# Nanobody changes against a Shimia STAS domain-containing protein

The target was a STAS domain-containing protein from Shimia.

Target sequence: MNTENTSPQPDCIALPQQLDFAHCSELRLAIEASRGQPLALDAHHVEFLGGAGAELLLATRAEWDARGLAFELKQPSDEFLKGMERLGLPHDCLVERGNA

Starting nanobody (numbered sequentially, not by an antibody scheme): QVQLQESGGGLVQAGGSLRLSCAASGNLFNVVVMGWYRQAPGKERELVAGIRSGGSTNYADSVKGRFTISRDNAKNTVYLQMNSLKPEDTAVYYCAVVLIRRDSGIRLVAYWGQGTQVTVSS

In silico complex, binder last:
């Protein structure tokens, strides 16, 4: 009996306050362990989004999209959104538009 | 303040089985994932299997159907049952845990075991 088929649940992972090169390695481990499952990331507490963090999140979204799995970035902080703008990234690269 | 101790490695013939154990001790609050990683000589470490706090499991494609991860919460122990072993499964196997720390803001912290050698001969 393959247990991975019985109860797929979105795994909600709290993003660290600092999303820069020095603070992403543990997040990468958690994302690796979530492959094959829907993924939710809580950006409520992010205080800084740097280039390395953005690259990891964009690559993750691309992988999940390619596999047809749900990817959601929840509750982006103002600092997260400002980081995206500073990096020249439209918000819809990572953040879902509101429900219509 | 989290310590991980792996056991169960060794030498086995191709087609054989091994069961790895990882006993965790210390302050295991806010676990995100526990898992098994491996590193063969000259290669980068790769995820083998993970189990999330909610019980969902994930496997590398190369081991899916042959390996099973499980957890005994009463013993704070995670297991990797490895069946139908192949020479390419030869590696040092590491247990890891990722936790959320909230004491000085939100951080993810990883702890690793020392590793256990698995050698599969043909």
């Amino acid at each position: 009996m393959n247990t991975e088929n019985t109860s797929p649940q979105p795994d909600c992972i709290a993003l660290p306050q600092q999303l820069d090169f020095a603070h992403c390695s543990e997040l990468r481990l958690a994302i690796e362990a979530s492959r094959g499952q829907p993924l939710a990331l809580d950006a409520h507490h992010v205080e800084f989004l740097g280039g390395a963090g953005a690259e990891l999140l964009l690559a993750t979204r691309a992988e999940w999209d390619a596999r047809g799995l749900a990817f959601e970035l929840k509750q982006p902080s103002d600092e997260f959104l400002k980081g995206m703008e500073r990096l020249g990234l439209p918000h819809d690269c990572l953040v879902e538009r509101g429900n219509a | 303040q989290v310590q991980l101790q792996e056991s169960g490695g060794g030498l086995v013939q191709a087609g054989g089985s091994l069961r790895l154990s990882c006993a965790a001790s210390g302050n295991l609050f806010n676990v995100v994932v526990m898992g098994w990683y491996r590193q063969a000589p000259g290669k980068e470490r790769e995820l083998v299997a993970g189990i999330r706090s909610g019980g969902s499991t994930n496997y590398a494609d190369s081991v899916k159907g042959r390996f099973t991860i499980s957890r005994d919460n009463a013993k704070n122990t995670v297991y990797l049952q490895m069946n139908s072993l192949k020479p390419e499964d030869t590696a040092v196997y590491y247990c890891a845990v990722v936790l959320i720390r909230r004491d000085s803001g939100i951080r993810l912290v990883a702890y690793w075991g020392q590793g256990t050698q698995v050698t599969v001969s043909s």

All structures and binding effects here were predicted by computation, and none was measured.

## 1. Y59→I/S104→D/L108→D

With Y59→I/S104→D/L108→D, the predicted hold on the target was far looser than for the starting design, the first reference. In CDR3, L108 had rested against target E26 and L27, whereas Y59 and S104 had made little or no contact. No reliable binding pose remained. A carboxylate beside target E26 was a plausible cause, though it was not tested alone.

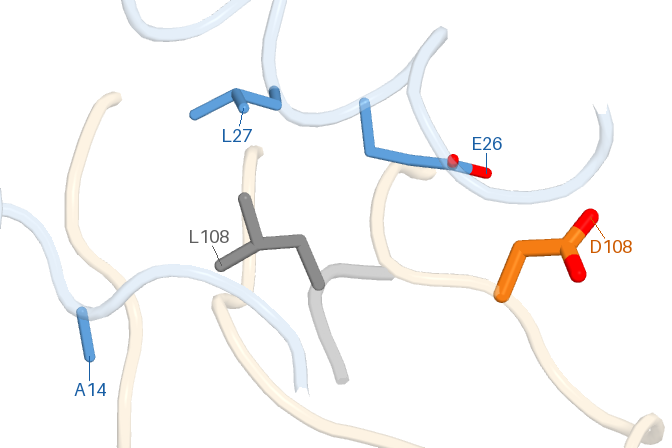
L108→D overlaid on the reference pose, with the old side chain gray, the new one orange and target A14, E26 and L27 blue. Here and below, any dashes link polar atoms that lie close in one sampled model; a bond that most other predictions lack is treated as absent in the text.

## 2. T57→N/I106→L/L108→F

For T57→N/I106→L/L108→F, predicted binding deteriorated. The larger F108 additionally reached target I13, A14 and P16, but L106 kept only part of the hydrogen bonding to target Q17. The backbone bond to target Q37 passed from binder position 57 to S56. Broader contact evidently did not ensure a better fit.

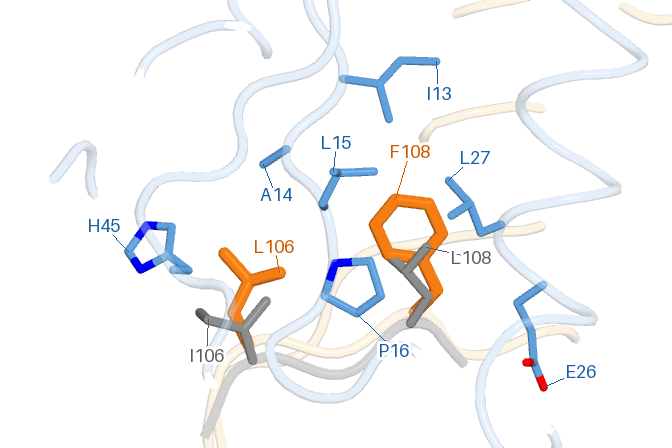
I106→L/L108→F with target I13, A14, P16, E26, L27 and H45.

## 3. N58→R/V98→A/I106→L

The N58→R/V98→A/I106→L interface was predicted to bind far worse and had no dependable pose. N58 had hydrogen-bonded to the backbone of target E32 and R35, and V98 had leaned on target L29. Arginine may have been too long for the first site, or alanine too small for the second.

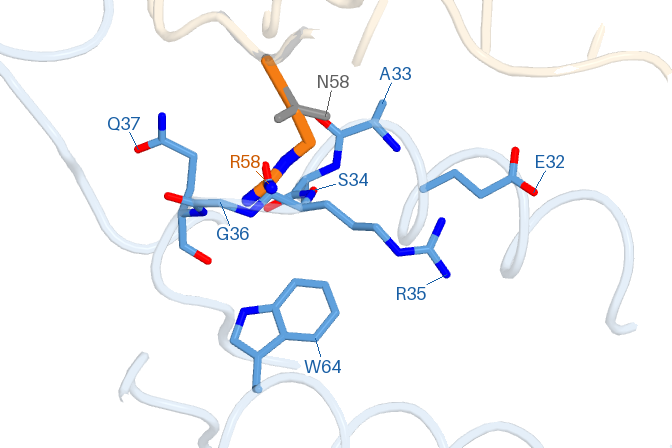
N58→R overlaid on the reference pose, beside target E32, A33 and R35.

## 4. L108→Y

The L108→Y candidate performed far worse than the reference in the prediction. Leucine's contact with target E26 and L27 gave way to an uncertain placement. Since phenylalanine had been accommodated in candidate 2, albeit alongside other changes, tyrosine's added hydroxyl may have been harder to bury than the ring itself.

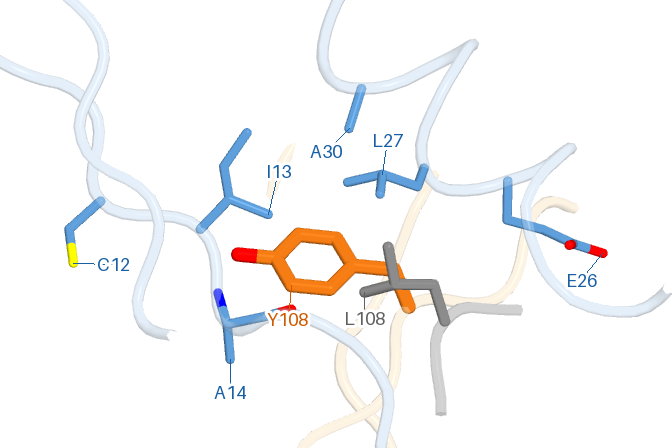
L108→Y superimposed on the reference pose, with target I13, A14, E26 and L27.

## 5. I106→E

Judged against the reference, I106→E had a much looser modelled hold, with no settled pose. I106 had lain against target P16, Q17 and H45 while its backbone bonded to Q17. Glutamate could in principle make the same backbone bonds, so the likelier problem was putting a charge where a nonpolar side chain had packed.

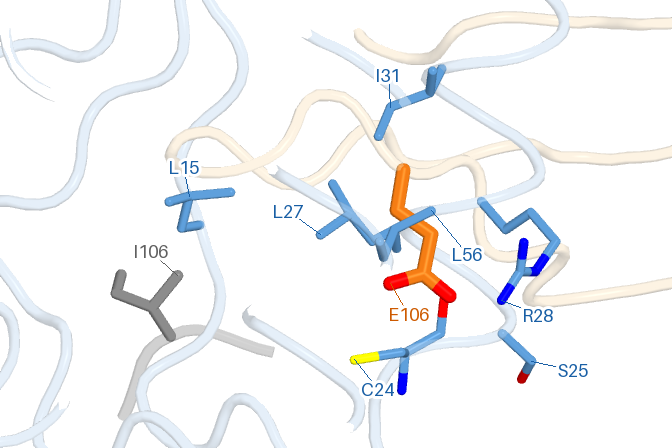
I106→E laid onto the reference pose, with target L15, C24, L27 and R28.

## 6. Y59→H

With Y59→H, binding was predicted to improve, and this candidate became the reference. Neither side chain touched the target steadily. Elsewhere, binder R52 gained contact with target I13, while Y37 and N58 lost their bonds to the target backbone at L29 and R35, respectively. These shifts did not clearly explain the gain.

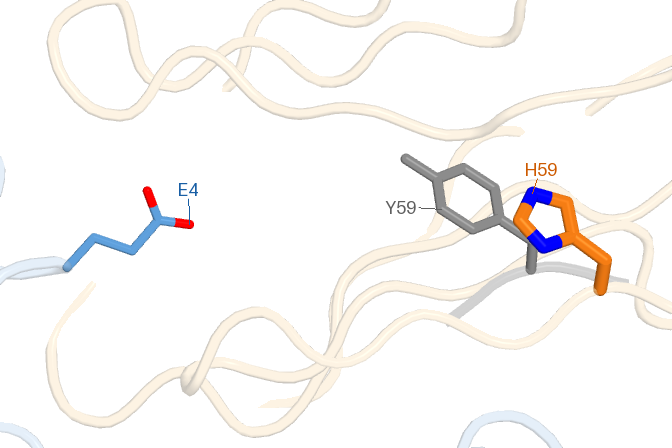
Y59→H with target E4.

## 7. G26→S/F29→Y/A110→L

For G26→S/F29→Y/A110→L, the modelled interface bound worse. Binder S26 and Y29 made no lasting contact, but L110 pressed on target E26 and L29, which alanine had only grazed. The pose shifted, with binder Y37 gaining a hydrogen bond to target E32 and S56 losing one to target Q37. The bulkier leucine may have nudged the nanobody out of place.

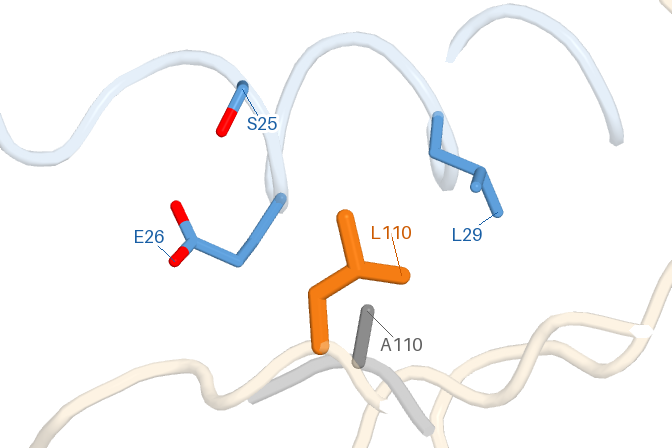
A110→L beside target S25, E26 and L29.

## 8. G26→R/R107→S/L108→G

The G26→R/R107→S/L108→G candidate was predicted to perform far worse than the reference and could not be placed reliably. G26 had lacked steady contact and R107 had only brushed target P16. Suspicion therefore fell on glycine at 108, which left no side chain to cover target E26 and L27.

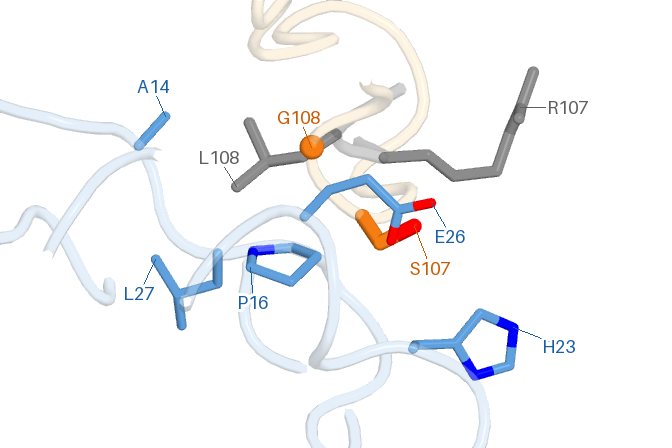
R107→S/L108→G overlaid on the reference pose, near target P16, E26 and L27.

## 9. N27→F/V31→I/S104→A

With N27→F/V31→I/S104→A, the computed hold was far looser, and no convincing pose emerged. Binder N27 and V31 had made no steady contact, and S104 had scarcely reached target Q17, so the contacts did not account for the loss.

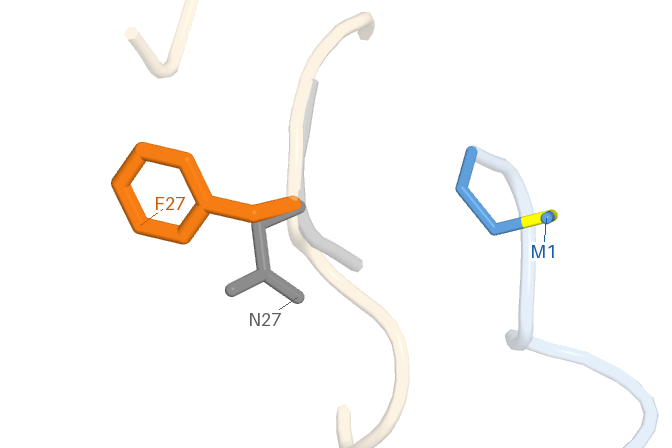
N27→F superimposed on the reference pose, with target M1.

## 10. N58→E

For N58→E, predicted binding deteriorated sharply, leaving the pose uncertain. Asparagine had bonded to the backbone of target E32 and nestled against A33 and R35. Glutamate is longer, charged and unable to donate a side-chain hydrogen bond, which probably made it a poor partner for backbone carbonyls at the end of this helix.

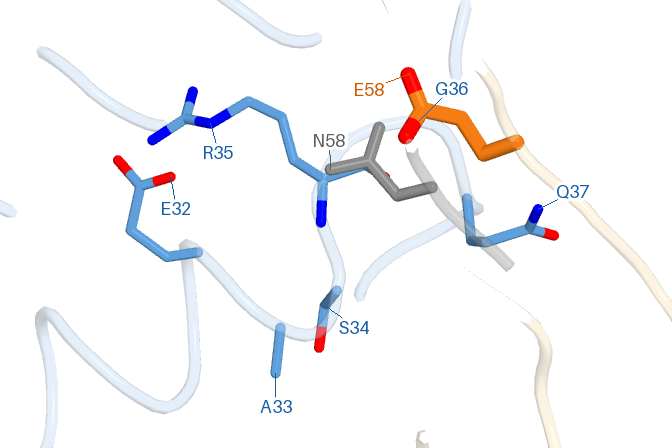
N58→E beside target E32, A33 and R35.

## 11. V32→Y/T57→N/G105→S

The V32→Y/T57→N/G105→S interface bound far worse in the model and had no trustworthy pose. V32 had sat against target I13, while T57 and G105 had made only glancing contacts. Tyrosine may have overfilled the valine's space, although the accompanying changes could also have contributed.

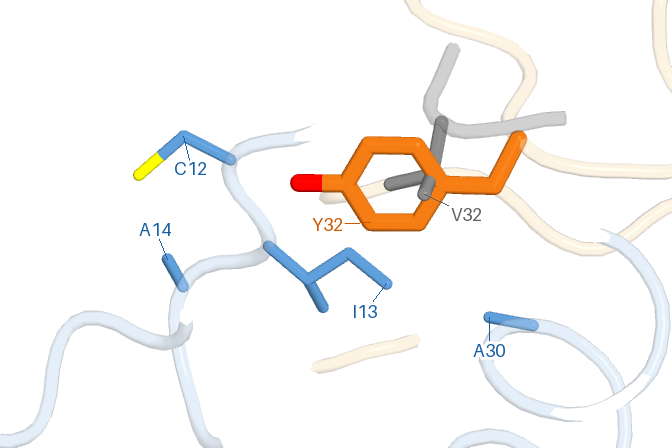
V32→Y with target C12, I13, A14 and A30.

## 12. R52→T

The R52→T candidate's predicted performance fell far below that of the reference. R52 had formed a salt bridge with target D11, a hydrogen bond with S34 and contact with I13. Short, neutral threonine presumably could not span these target residues or offset the aspartate's charge, and no clear pose survived.

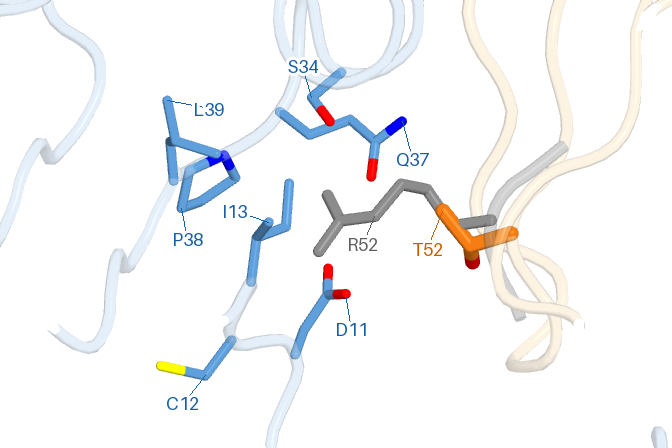
R52→T laid onto the reference pose, among target D11, I13, S34 and P38.

## 13. S53→R/I100→L/I106→V

Judged against the reference, S53→R/I100→L/I106→V had a firmer predicted hold, and all three changes were carried forward. L100 settled onto target A14, which isoleucine had only skimmed. V106 gave up target P16 but kept contact with H45 and the backbone bonds to Q17, while R53 made no steady contact. Closer nonpolar packing by CDR3 may have helped, but no change was isolated.

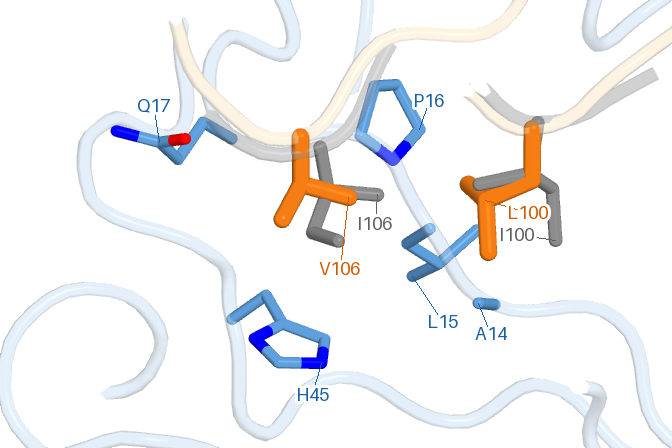
I100→L/I106→V with target A14, P16, Q17 and H45.

## 14. L100→V

With L100→V, predicted binding persisted about unchanged, and the reference kept leucine. The shorter valine hardly reached target A14, while binder S56 gained contact with target Q37. This suggested that packing on A14 was not the main source of the preceding gain.

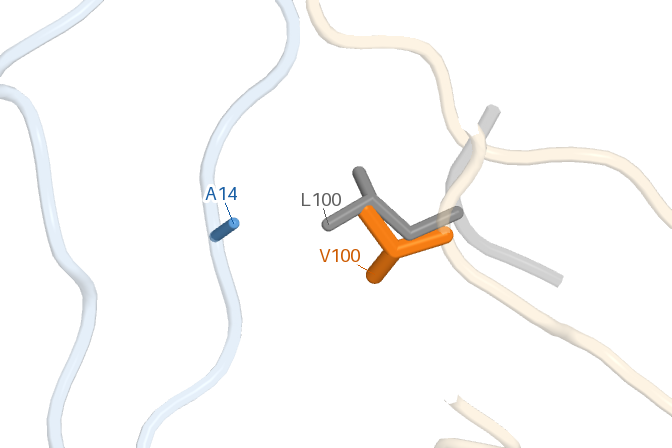
L100→V beside target A14.

## 15. F29→Y

The F29→Y interface was predicted to bind better, making this candidate the reference. Neither ring contacted the target steadily, and the new contact between binder S56 and target Q37 offered at most an indirect explanation. The same change had appeared in candidate 7, where its companions or the different background may have masked a benefit.

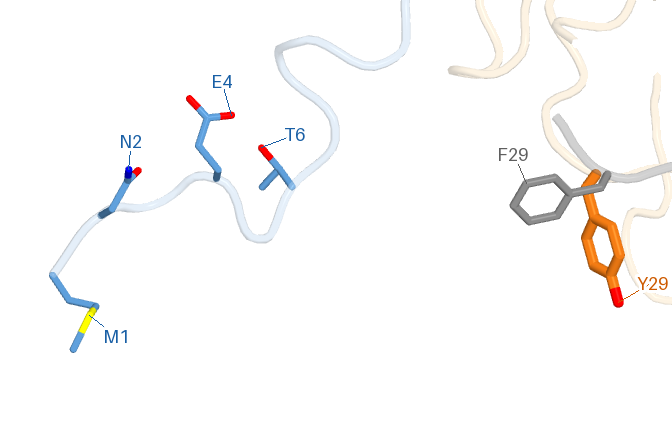
F29→Y with target M1, N2, E4 and T6.

## 16. Y29→F/M34→T/S56→G

The Y29→F/M34→T/S56→G candidate outperformed the reference in the prediction and replaced it, undoing the previous change. Binder positions 29 and 34 had no steady target contact before or after, and G56 touched target Q37 more lightly than serine had. The contacts left the gain unexplained, though altered loop shape was a possibility.

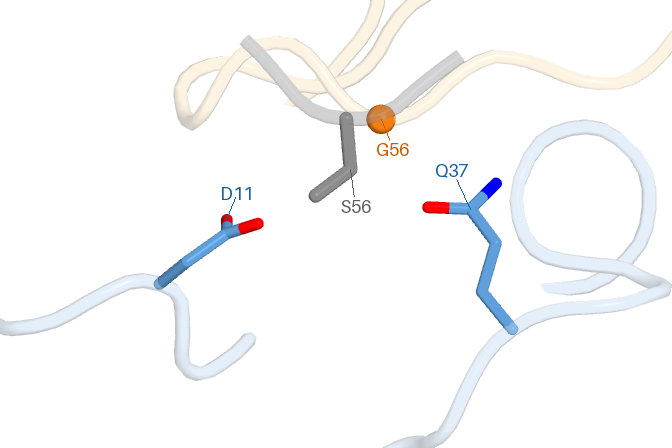
S56→G with target D11 and Q37.

## 17. R53→Y/G54→D/N58→D

With R53→Y/G54→D/N58→D, the modelled hold was far looser, and no reliable placement was found. R53 and G54 had grazed target D11, so an aspartate there may have been repelled. D58 also lacked the amide that had bonded to the backbone of target E32, echoing the glutamate in candidate 10.

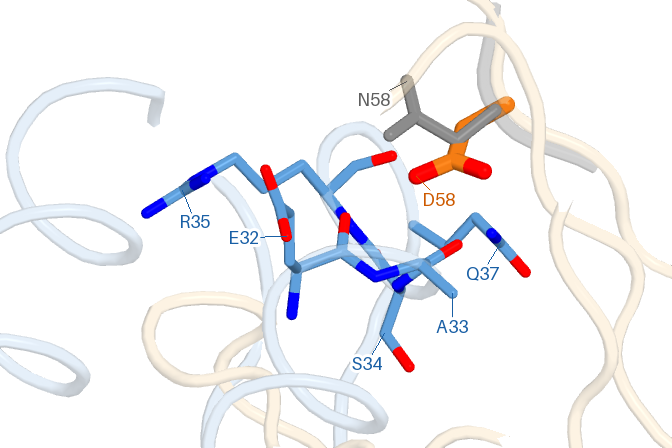
N58→D overlaid on the reference pose, near target E32, A33 and R35.

## 18. G54→H

For G54→H, computed binding stayed about the same, and the change was not kept. Glycine had brushed target D11, and histidine only brushed D11 and P10, while binder R102 lost its hydrogen bond to target H45. This edge position seemed to have room for a ring without benefiting from it.

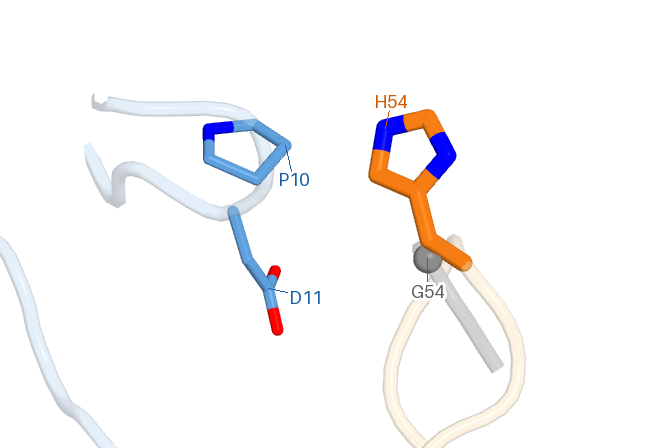
G54→H beside target P10 and D11.

## The final design and what the predictions favored

Candidate 16 was the best overall, with a confidently modelled interface and far better predicted binding than the start. It carried M34→T/S53→R/S56→G/Y59→H/I100→L/I106→V.

Final sequence: QVQLQESGGGLVQAGGSLRLSCAASGNLFNVVVTGWYRQAPGKERELVAGIRRGGGTNHADSVKGRFTISRDNAKNTVYLQMNSLKPEDTAVYYCAVVLLRRDSGVRLVAYWGQGTQVTVSS

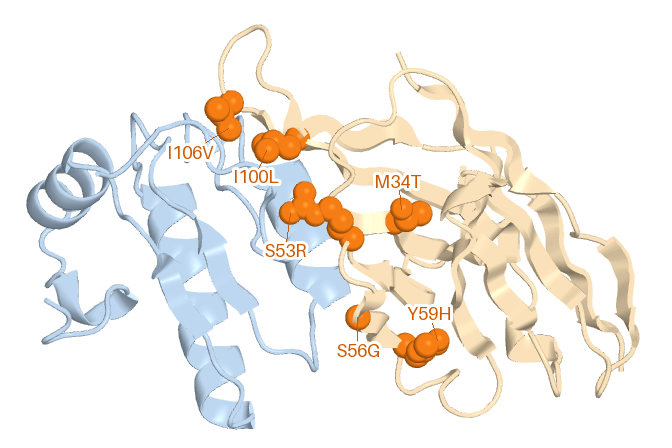
The final complex, with the target pale blue, the binder pale orange and side chains that differ from the start as orange spheres.

In CDR2, the predictions favored a long, positive R52 for target D11 and a short, neutral N58 amide for the backbone of target E32. In CDR3, they favored valine or isoleucine at 106, with its backbone paired to target Q17, and leucine at 108 against target P16, E26 and L27. Nonpolar contacts filled out the interface: binder V32 on target I13, V33 on target A30 and A33, and Y37, V98 and W112 on target L29, although none of these was changed alone.

Predicted gains came from conservative or peripheral changes that preserved this core. The predictions argued against shortening R52, placing an acid at 58 or 106, or putting tyrosine at 108. Less directly, the combined changes also disfavored aspartate or glycine at 108 and added bulk at 32 or 110.